# Fitting a nanobody to the acidic face of a DUF6984 protein

A surface that mixes charged and greasy side chains asks two things of a binder: cover the nonpolar patches, and give any charge pulled out of water a new partner. The site on this target, a DUF6984 domain-containing protein, poses that problem with glutamates set among aromatic and aliphatic residues.

The target sequence: MYRSTDINNFRPPSAVERELISELTAAEFPGRAEVIKQLQQCVVRLIDEDGSLEIGVPHAMAAPVLHRVPTELYGPDVDGVQISVLLHVVDGVCREIEIYKVDGTTIQRMPAIWHRFIPGPDETE

The starting nanobody: QLQLVESGGGLVQAGGSMRLSCAASRNIDDYEMGWHRQAPGKQRELVAKIIYGITPYADSVKGRFTISRDNTKNTVYLQMNSLKVEDTAVYYCAAREPARSKIYWGQGTQVTVSS

The predicted pose of the binder on its target:
Amino acid sequence: MYRSTDINNFRPPSAVERELISELTAAEFPGRAEVIKQLQQCVVRLIDEDGSLEIGVPHAMAAPVLHRVPTELYGPDVDGVQISVLLHVVDGVCREIEIYKVDGTTIQRMPAIWHRFIPGPDETE
Amino acid sequence: QLQLVESGGGLVQAGGSMRLSCAASRNIDDYEMGWHRQAPGKQRELVAKIIYGITPYADSVKGRFTISRDNTKNTVYLQMNSLKVEDTAVYYCAAREPARSKIYWGQGTQVTVSS
């Protein structure tokens, strides 16, 4: 994998990106409080045309999440095909917000209303 | 190039069970694998996916369908129980590399549920 950007391209999240973070963290999951603290102080950079973000967390206190993806948003694009938003937490540190349309076609409009999937304890194996 | 080949479809009576298989041409450990379906006149919809050990399901199949993978065979399965006529569709296997926009699709396999 070839990186096209360097670490100096990080910036605070935009207002729209902060709304997305708020939706991702709106429901309870193990480690949520620590995830919120990380995301309040984070910097981000765009990594694709769908708006996926790499996350940088200075001075991270590890979040005791049970899953690499402890929270997912989903909702339909204008054509009815699902858009998913995944928060990736690796070794207790938020690393990426991944945004994609499940059939791989171009996202036309982000949903106004999100549904959430929070994995249960049995999802870990 | 990742190639996906579905198998296991066919005709089944309502209330019955069927298992679909999706054989991948190479290692799929790092891929999000999913099953989608398309009924006549309807849009293709996500049925189930498996990503980093997590298996979200569409509400319409939750509790009846199970996605699983066997990485030693580069194969993903969809176990479909308590089948209903409305589950009739062409079922497609999909593979997506996380943090990439590219999705690989199989050719599809027909599932027909008769009353």

Nothing was measured in a lab: the structures were predicted, and each outcome reflects a model's assessment of the interface. Every variant was compared with its parent, the best design up to that point. All changes were in the nanobody, and numbering runs sequentially along each chain rather than following an antibody scheme.

## Variant 1

Changing Ala99 to Ser, in CDR3, gave a predicted gain. Alanine's backbone already hydrogen-bonded to the target's Glu98. Serine kept that bond and added one to the target's Glu96, so a small hydroxyl beside a carboxylate probably helped in this setting. The variant became the parent.

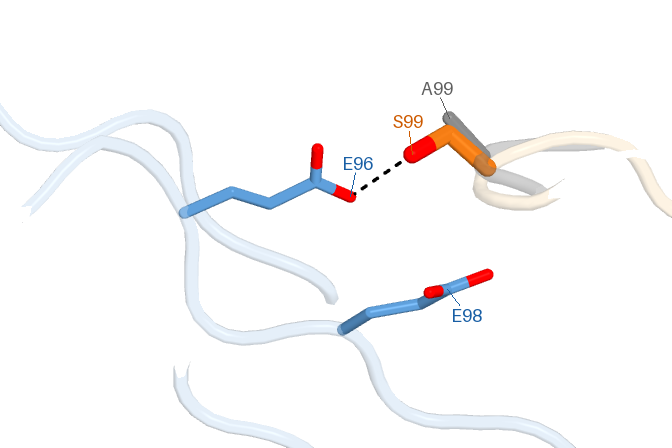
Ala99 to Ser beside target Glu96 and Glu98, with the old side chain gray, the new one orange and the target's residues blue. Dashes in these pictures mark polar contacts in a single prediction; the discussion ignores those that don't recur across predictions.

## Variant 2

Lys49 to Asn and Gly53 to Tyr in CDR2, with Pro98 to Gly in CDR3, ranked far worse. Lys49 had formed a salt bridge with the target's Glu72 and hydrogen bonds with its Ser84 and Tyr100, while the other two residues only grazed the surface. The model could not place this variant reliably, and no single change could be blamed.

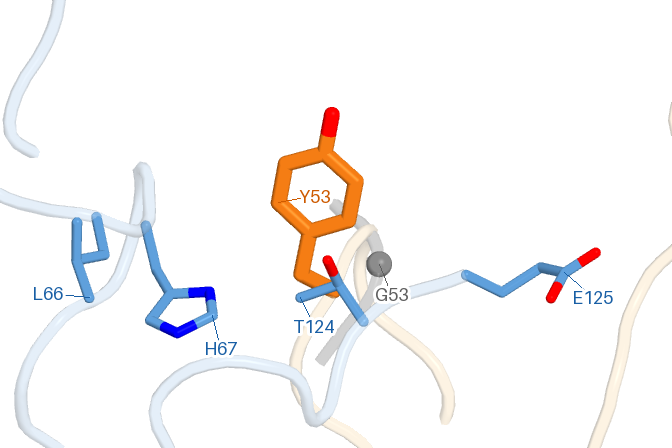
Gly53 to Tyr, overlaid on the parent's pose, near target His67, Thr124 and Glu125.

## Variant 3

With Pro56 to Arg in CDR2, the nanobody was more likely to bind, by the model. Proline had rested against the target's Phe117. Arginine kept that contact and reached further across the target, packing against Tyr74, hydrogen-bonding to Gln82 and forming a salt bridge with Glu72. A long, positive side chain apparently suited this aromatic and acidic patch, although the nanobody's Lys49 lost its bond to target Ser84. Arg56 was carried forward.

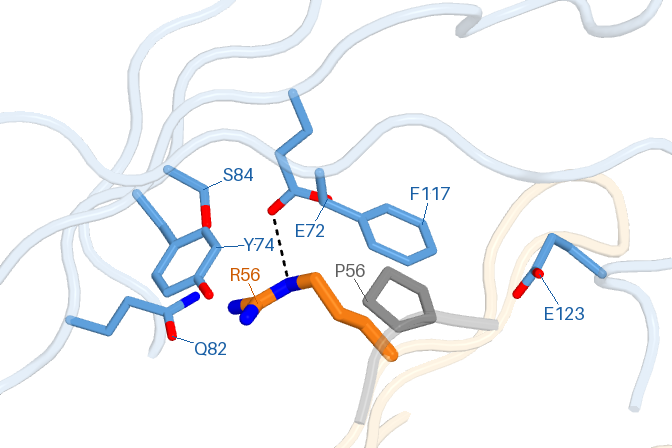
Pro56 to Arg among target Glu72, Tyr74, Gln82 and Phe117.

## Variant 4

Tyr52 to Met, in CDR2, brought a large predicted loss. The tyrosine had lain against the target's Arg68, Val69 and His88, and with methionine no dependable complex emerged. A flexible chain may be a poor substitute for a flat ring against arginine and histidine.

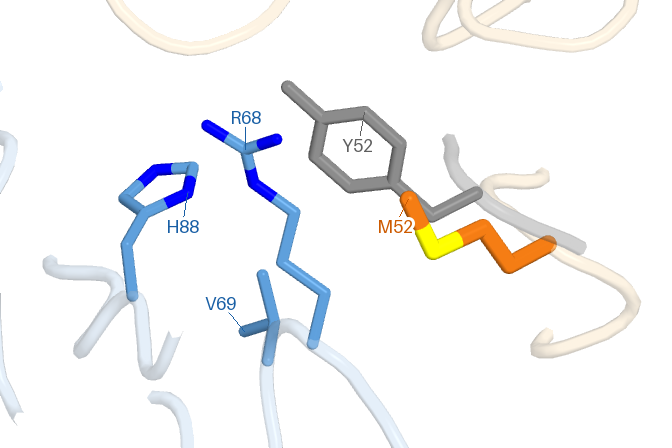
Tyr52 to Met beside target Arg68, Val69 and His88.

## Variant 5

Ile51 to Phe, also in CDR2, ranked worse. Isoleucine had only brushed the target's Leu86, whereas phenylalanine packed against its Val69, Leu86 and His88. However, the nanobody's Tyr52 lost contact with target Val69 and His88, and Ile54 in the same loop also lost Val69. The new ring seems to have gained its contacts at its neighbours' expense.

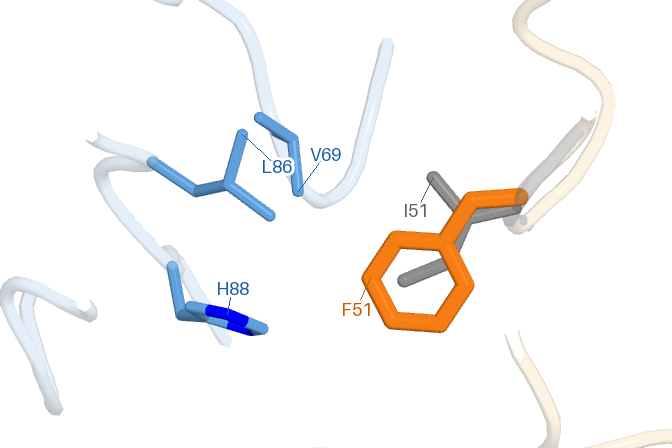
Ile51 to Phe with target Val69, Leu86 and His88.

## Variant 6

Combining Ile51 to Tyr, Arg96 to Pro and Ile103 to Val was predicted to be severely damaging. In the parent's CDR3, Arg96 had made a salt bridge to target Glu98 and a hydrogen bond to target Tyr100, while Ile103 had covered the target's Asp103 and Gly104. Proline removes the charge and constrains the backbone, a plausible cause, but the variant's placement was too uncertain to check this.

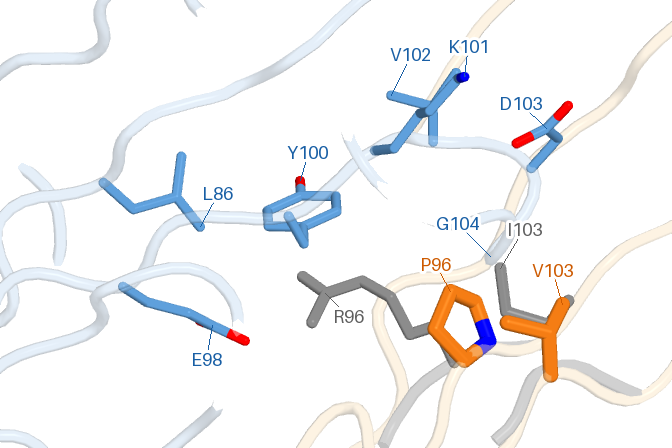
Ile103 to Val and Arg96 to Pro, overlaid on the parent's pose, near target Glu98, Tyr100, Asp103 and Gly104.

## Variant 7

Lys49 to Tyr, Tyr52 to Glu and Arg96 to Ile together left the nanobody far less likely to bind, by the model. They removed the positive partners of the target's Glu72 and Glu98 and replaced the ring beside its Arg68 with a carboxylate. No credible arrangement was found, perhaps partly because a more negative nanobody faced an acidic surface.

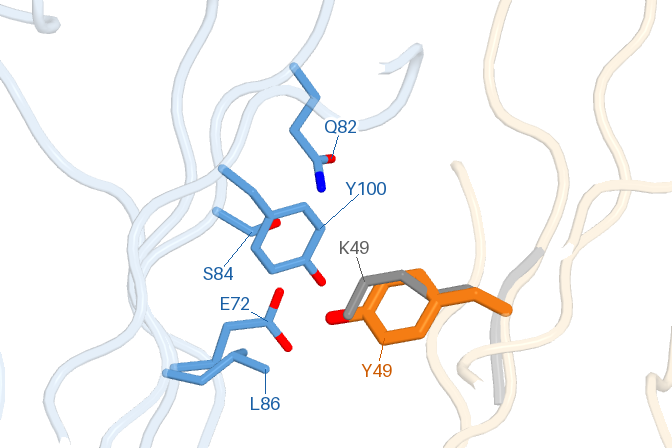
Lys49 to Tyr, overlaid on the parent's pose, near target Glu72, Ser84 and Tyr100.

## Variant 8

Asp30 to Ser, Ile54 to Ser and Arg56 to Lys produced a large predicted loss. Asp30, in CDR1, had no consistent partner, but Ile54 had nestled among the target's His67, Val69, Phe117 and Pro119. Serine offers much less nonpolar surface, and lysine keeps arginine's charge without its flat guanidinium group. Either could have mattered, though the model settled on no binding mode to inspect.

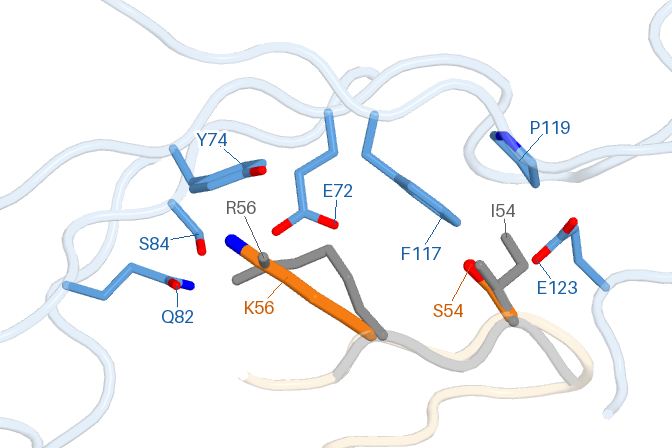
Arg56 to Lys and Ile54 to Ser, overlaid on the parent's pose, near target Glu72, Phe117 and Pro119.

## Variant 9

Glu32 to Ala, in CDR1, was predicted to be strongly deleterious. The glutamate had leaned on the target's Tyr100 and hydrogen-bonded to it, and the alanine variant could not be positioned reliably. This parent may have depended on that contact, or on the longer side chain supporting nearby residues.

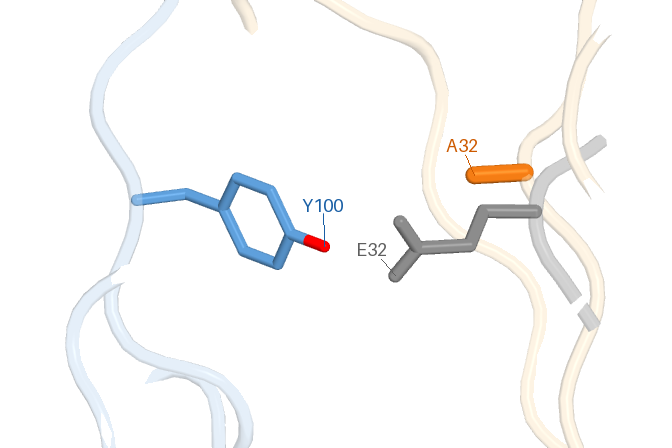
Glu32 to Ala beside target Tyr100.

## Variant 10

Tyr52 to Leu ranked far worse. Tyrosine's packing against target Arg68, Val69 and His88 gave way to an ill-defined complex. As with methionine, hydrophobicity alone appeared insufficient.

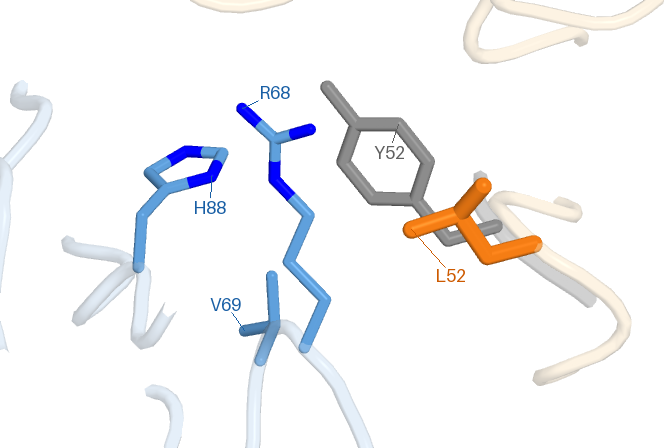
Tyr52 to Leu beside target Arg68, Val69 and His88.

## Variant 11

Lys49 to Asn, Tyr57 to Arg and Ser99 to Tyr were together predicted to be beneficial. Tyr99 kept a hydrogen bond to the target's Glu96 and spread over its Ile47, Ser52 and Glu98. Arg57, in CDR2, just reached target Asp122, whereas the tyrosine had made no lasting contact. Asn49 gave up the salt bridge to target Glu72 and only skimmed target Tyr100.

Elsewhere, the nanobody's Ile50 and Ile51 gained packing against target Glu125 and Leu86, respectively, and its Tyr52 lost target Val69. Its Glu32 left target Tyr100 and sat near the like charge of target Glu98. With so much shifting, this comparison could not credit any one change. All three passed into the new parent.

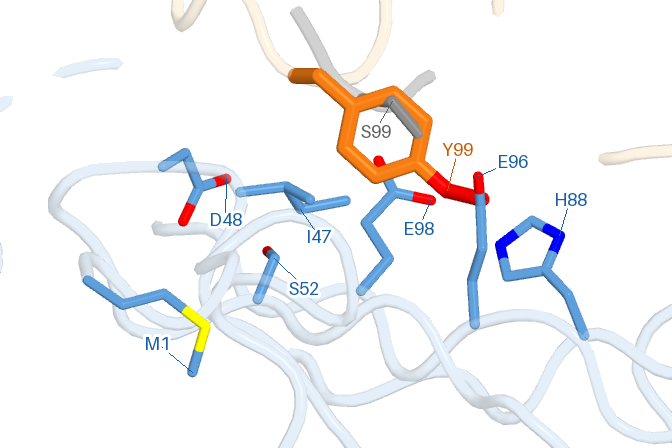
Ser99 to Tyr among target Ile47, Ser52, Glu96 and Glu98.

## Variant 12

Ile54 to Ser, Tyr99 to Ser and Ile103 to Leu led to a large predicted loss. Ser54 hydrogen-bonded to the target's His67 and still touched its Pro119, but lacked isoleucine's packing against its Phe117 and Glu123. Ser99 kept only the bond to target Glu96, and Leu103 lost target Gly104.

The parent's backbone hydrogen bonds from Gly53 to target Glu125 and from Thr55 to target Glu123 also disappeared, as did its Ile50 contact. One reading is that Ile54 had helped hold CDR2 against the target's tail.

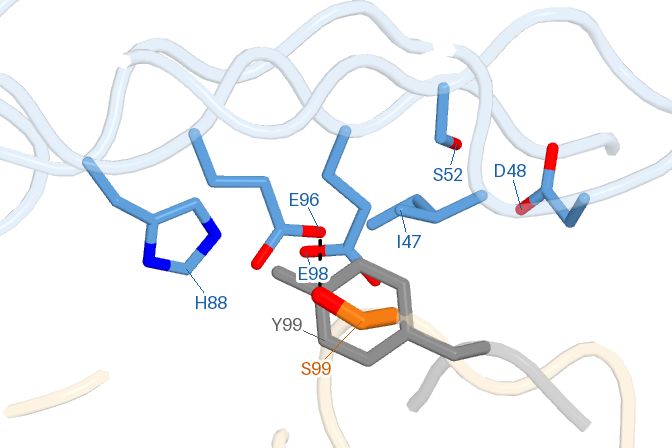
Tyr99 to Ser among target Ile47, Ser52, Glu96 and Glu98.

## Variant 13

After Ile54 to Phe, the nanobody was far less likely to bind, by the model. Isoleucine had fitted among target His67, Phe117, Pro119 and Glu123, but phenylalanine yielded no trustworthy fit. The rigid ring was probably too large or poorly shaped for that space.

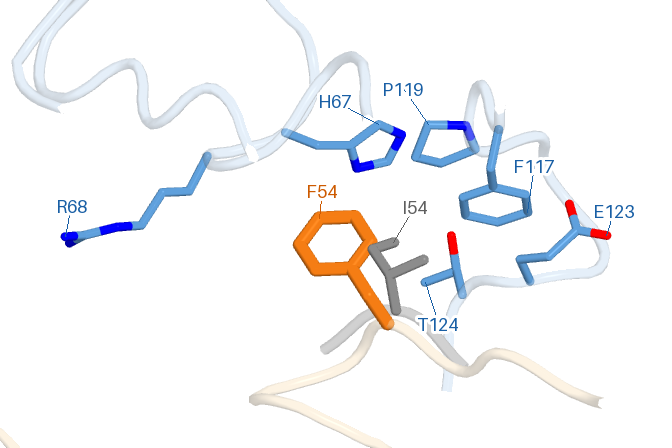
Ile54 to Phe, overlaid on the parent's pose, near target His67, Phe117, Pro119 and Glu123.

## Variant 14

Asn49 to Val, Tyr99 to Ile and Ile103 to Thr ranked far worse as a set. They removed the tyrosine that bonded to target Glu96 and shortened the side chain over target Asp103 and Gly104. The resulting complex was uncertain, so contacts could not identify the cause.

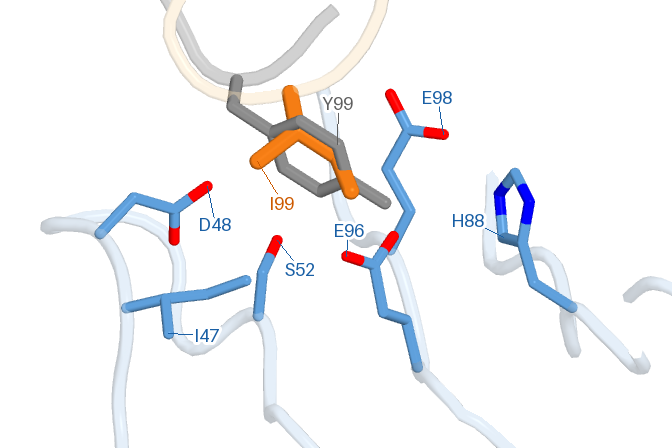
Tyr99 to Ile, overlaid on the parent's pose, near target Ile47, Ser52, Glu96 and Glu98.

## Variant 15

On its own, Tyr99 to Ser was predicted to be neutral. Tyrosine had touched the target's Ile47, Ser52, Glu96 and Glu98, while serine held no consistent contact here, so the contacts did not explain the tie. The result suggested that variant 11 owed its gain more to Asn49, Arg57 or both, and variant 12 its loss to the changes at 54, 103 or both. The parent kept Tyr99.

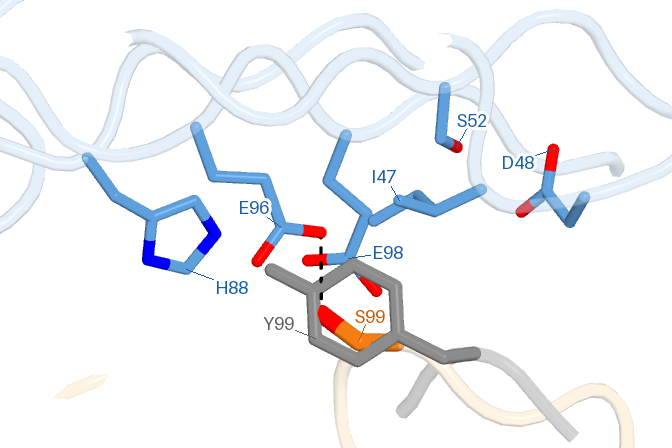
Tyr99 to Ser with target Ile47, Ser52, Glu96 and Glu98.

## Variant 16

Tyr52 to Val, Arg96 to Leu and Tyr99 to Gln were predicted to be highly damaging in combination. The ring against target Arg68 and His88 was gone, as was the charge paired with target Glu98, and no convincing complex formed in the model. Since position 99 had tolerated serine, the other two changes were the likelier causes.

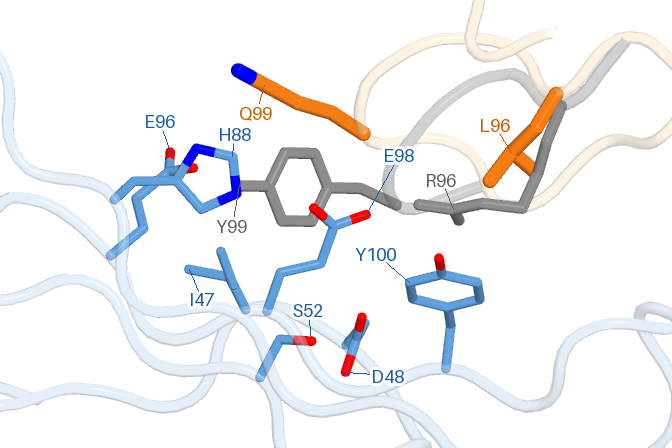
Tyr99 to Gln and Arg96 to Leu, overlaid on the parent's pose, near target Glu96, Glu98 and Tyr100.

## Variant 17

Tyr52 to Ile gave a large predicted loss. Without the tyrosine against the target's Arg68 and His88, the nanobody had no well-defined position. Isoleucine fared like methionine and leucine, pointing to a need for the ring, its hydroxyl or both.

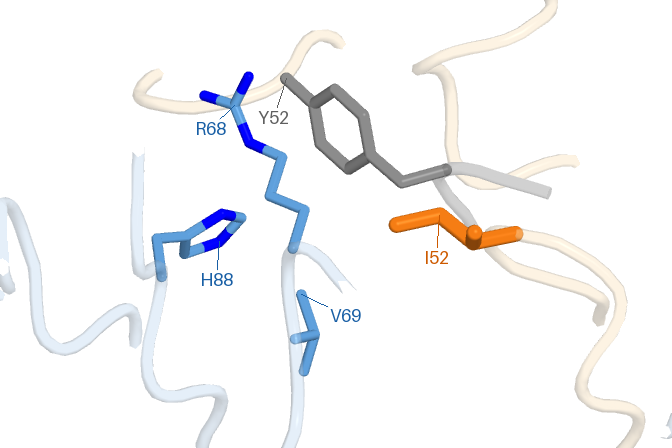
Tyr52 to Ile beside target Arg68, Val69 and His88.

## Variant 18

Pro98 to Ser ranked about the same as the parent. Proline had made only glancing contact with the target's Glu98, and serine made none that persisted, while the nanobody's Tyr99 lost its packing against target Ser52. The position appeared peripheral, and the change was not kept.

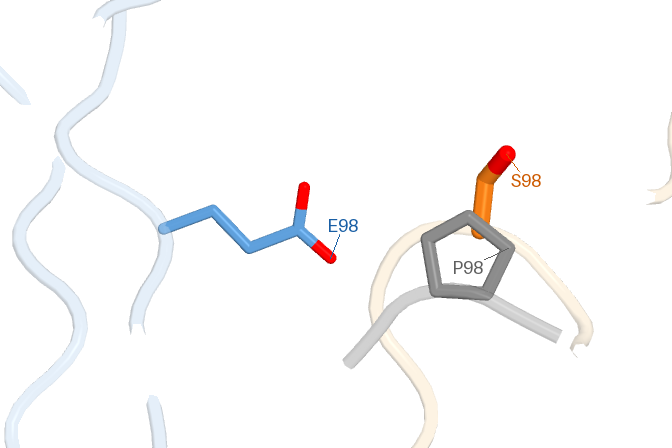
Pro98 to Ser beside target Glu98.

## What this target wants from a binder

Variant 11 was the best design overall and ranked far better than the start, with a confidently predicted interface. Its net changes were Lys49 to Asn, Pro56 to Arg, Tyr57 to Arg and Ala99 to Tyr.

Its sequence: QLQLVESGGGLVQAGGSMRLSCAASRNIDDYEMGWHRQAPGKQRELVANIIYGITRRADSVKGRFTISRDNTKNTVYLQMNSLKVEDTAVYYCAAREPYRSKIYWGQGTQVTVSS

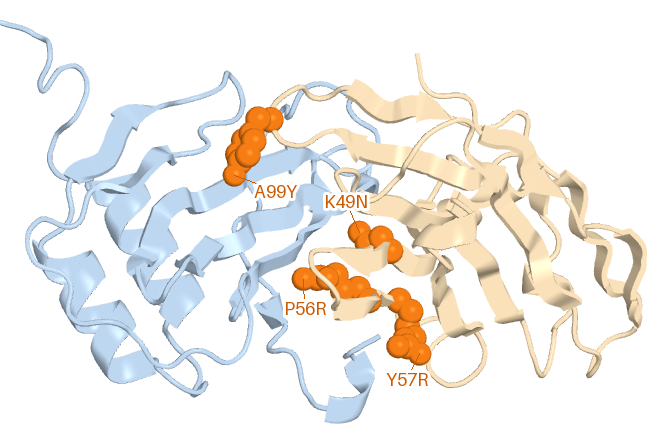
The final complex, with the target pale blue, the nanobody pale orange and the side chains that differ from the start as orange spheres.

The predictions favored a closely fitted CDR2: tyrosine at 52 against the target's Arg68 and His88, isoleucine at 54 against its Phe117 and Pro119, and backbone hydrogen bonds from 53 and 55 to its tail. They also favored arginine where an acid adjoins an aromatic ring, with Arg56 meeting target Glu72 and Phe117, and Arg96 meeting target Glu98 and Tyr100. The nanobody's His36, Leu46 and Ile103 covered the target loop from Val102 to Gly104. Support for Arg96 and Ile103 was less direct, since neither was changed alone, and His36 and Leu46 were never varied.

Nanobody positions 98 and 99 both tolerated serine, and the best design did without a salt bridge from 49. The predictions argued against aliphatic replacements at 52, phenylalanine at 51 or 54 and, at least while Lys49 was present, alanine at 32. They also cautioned against adding bulk that takes contacts away from a well-placed neighbour.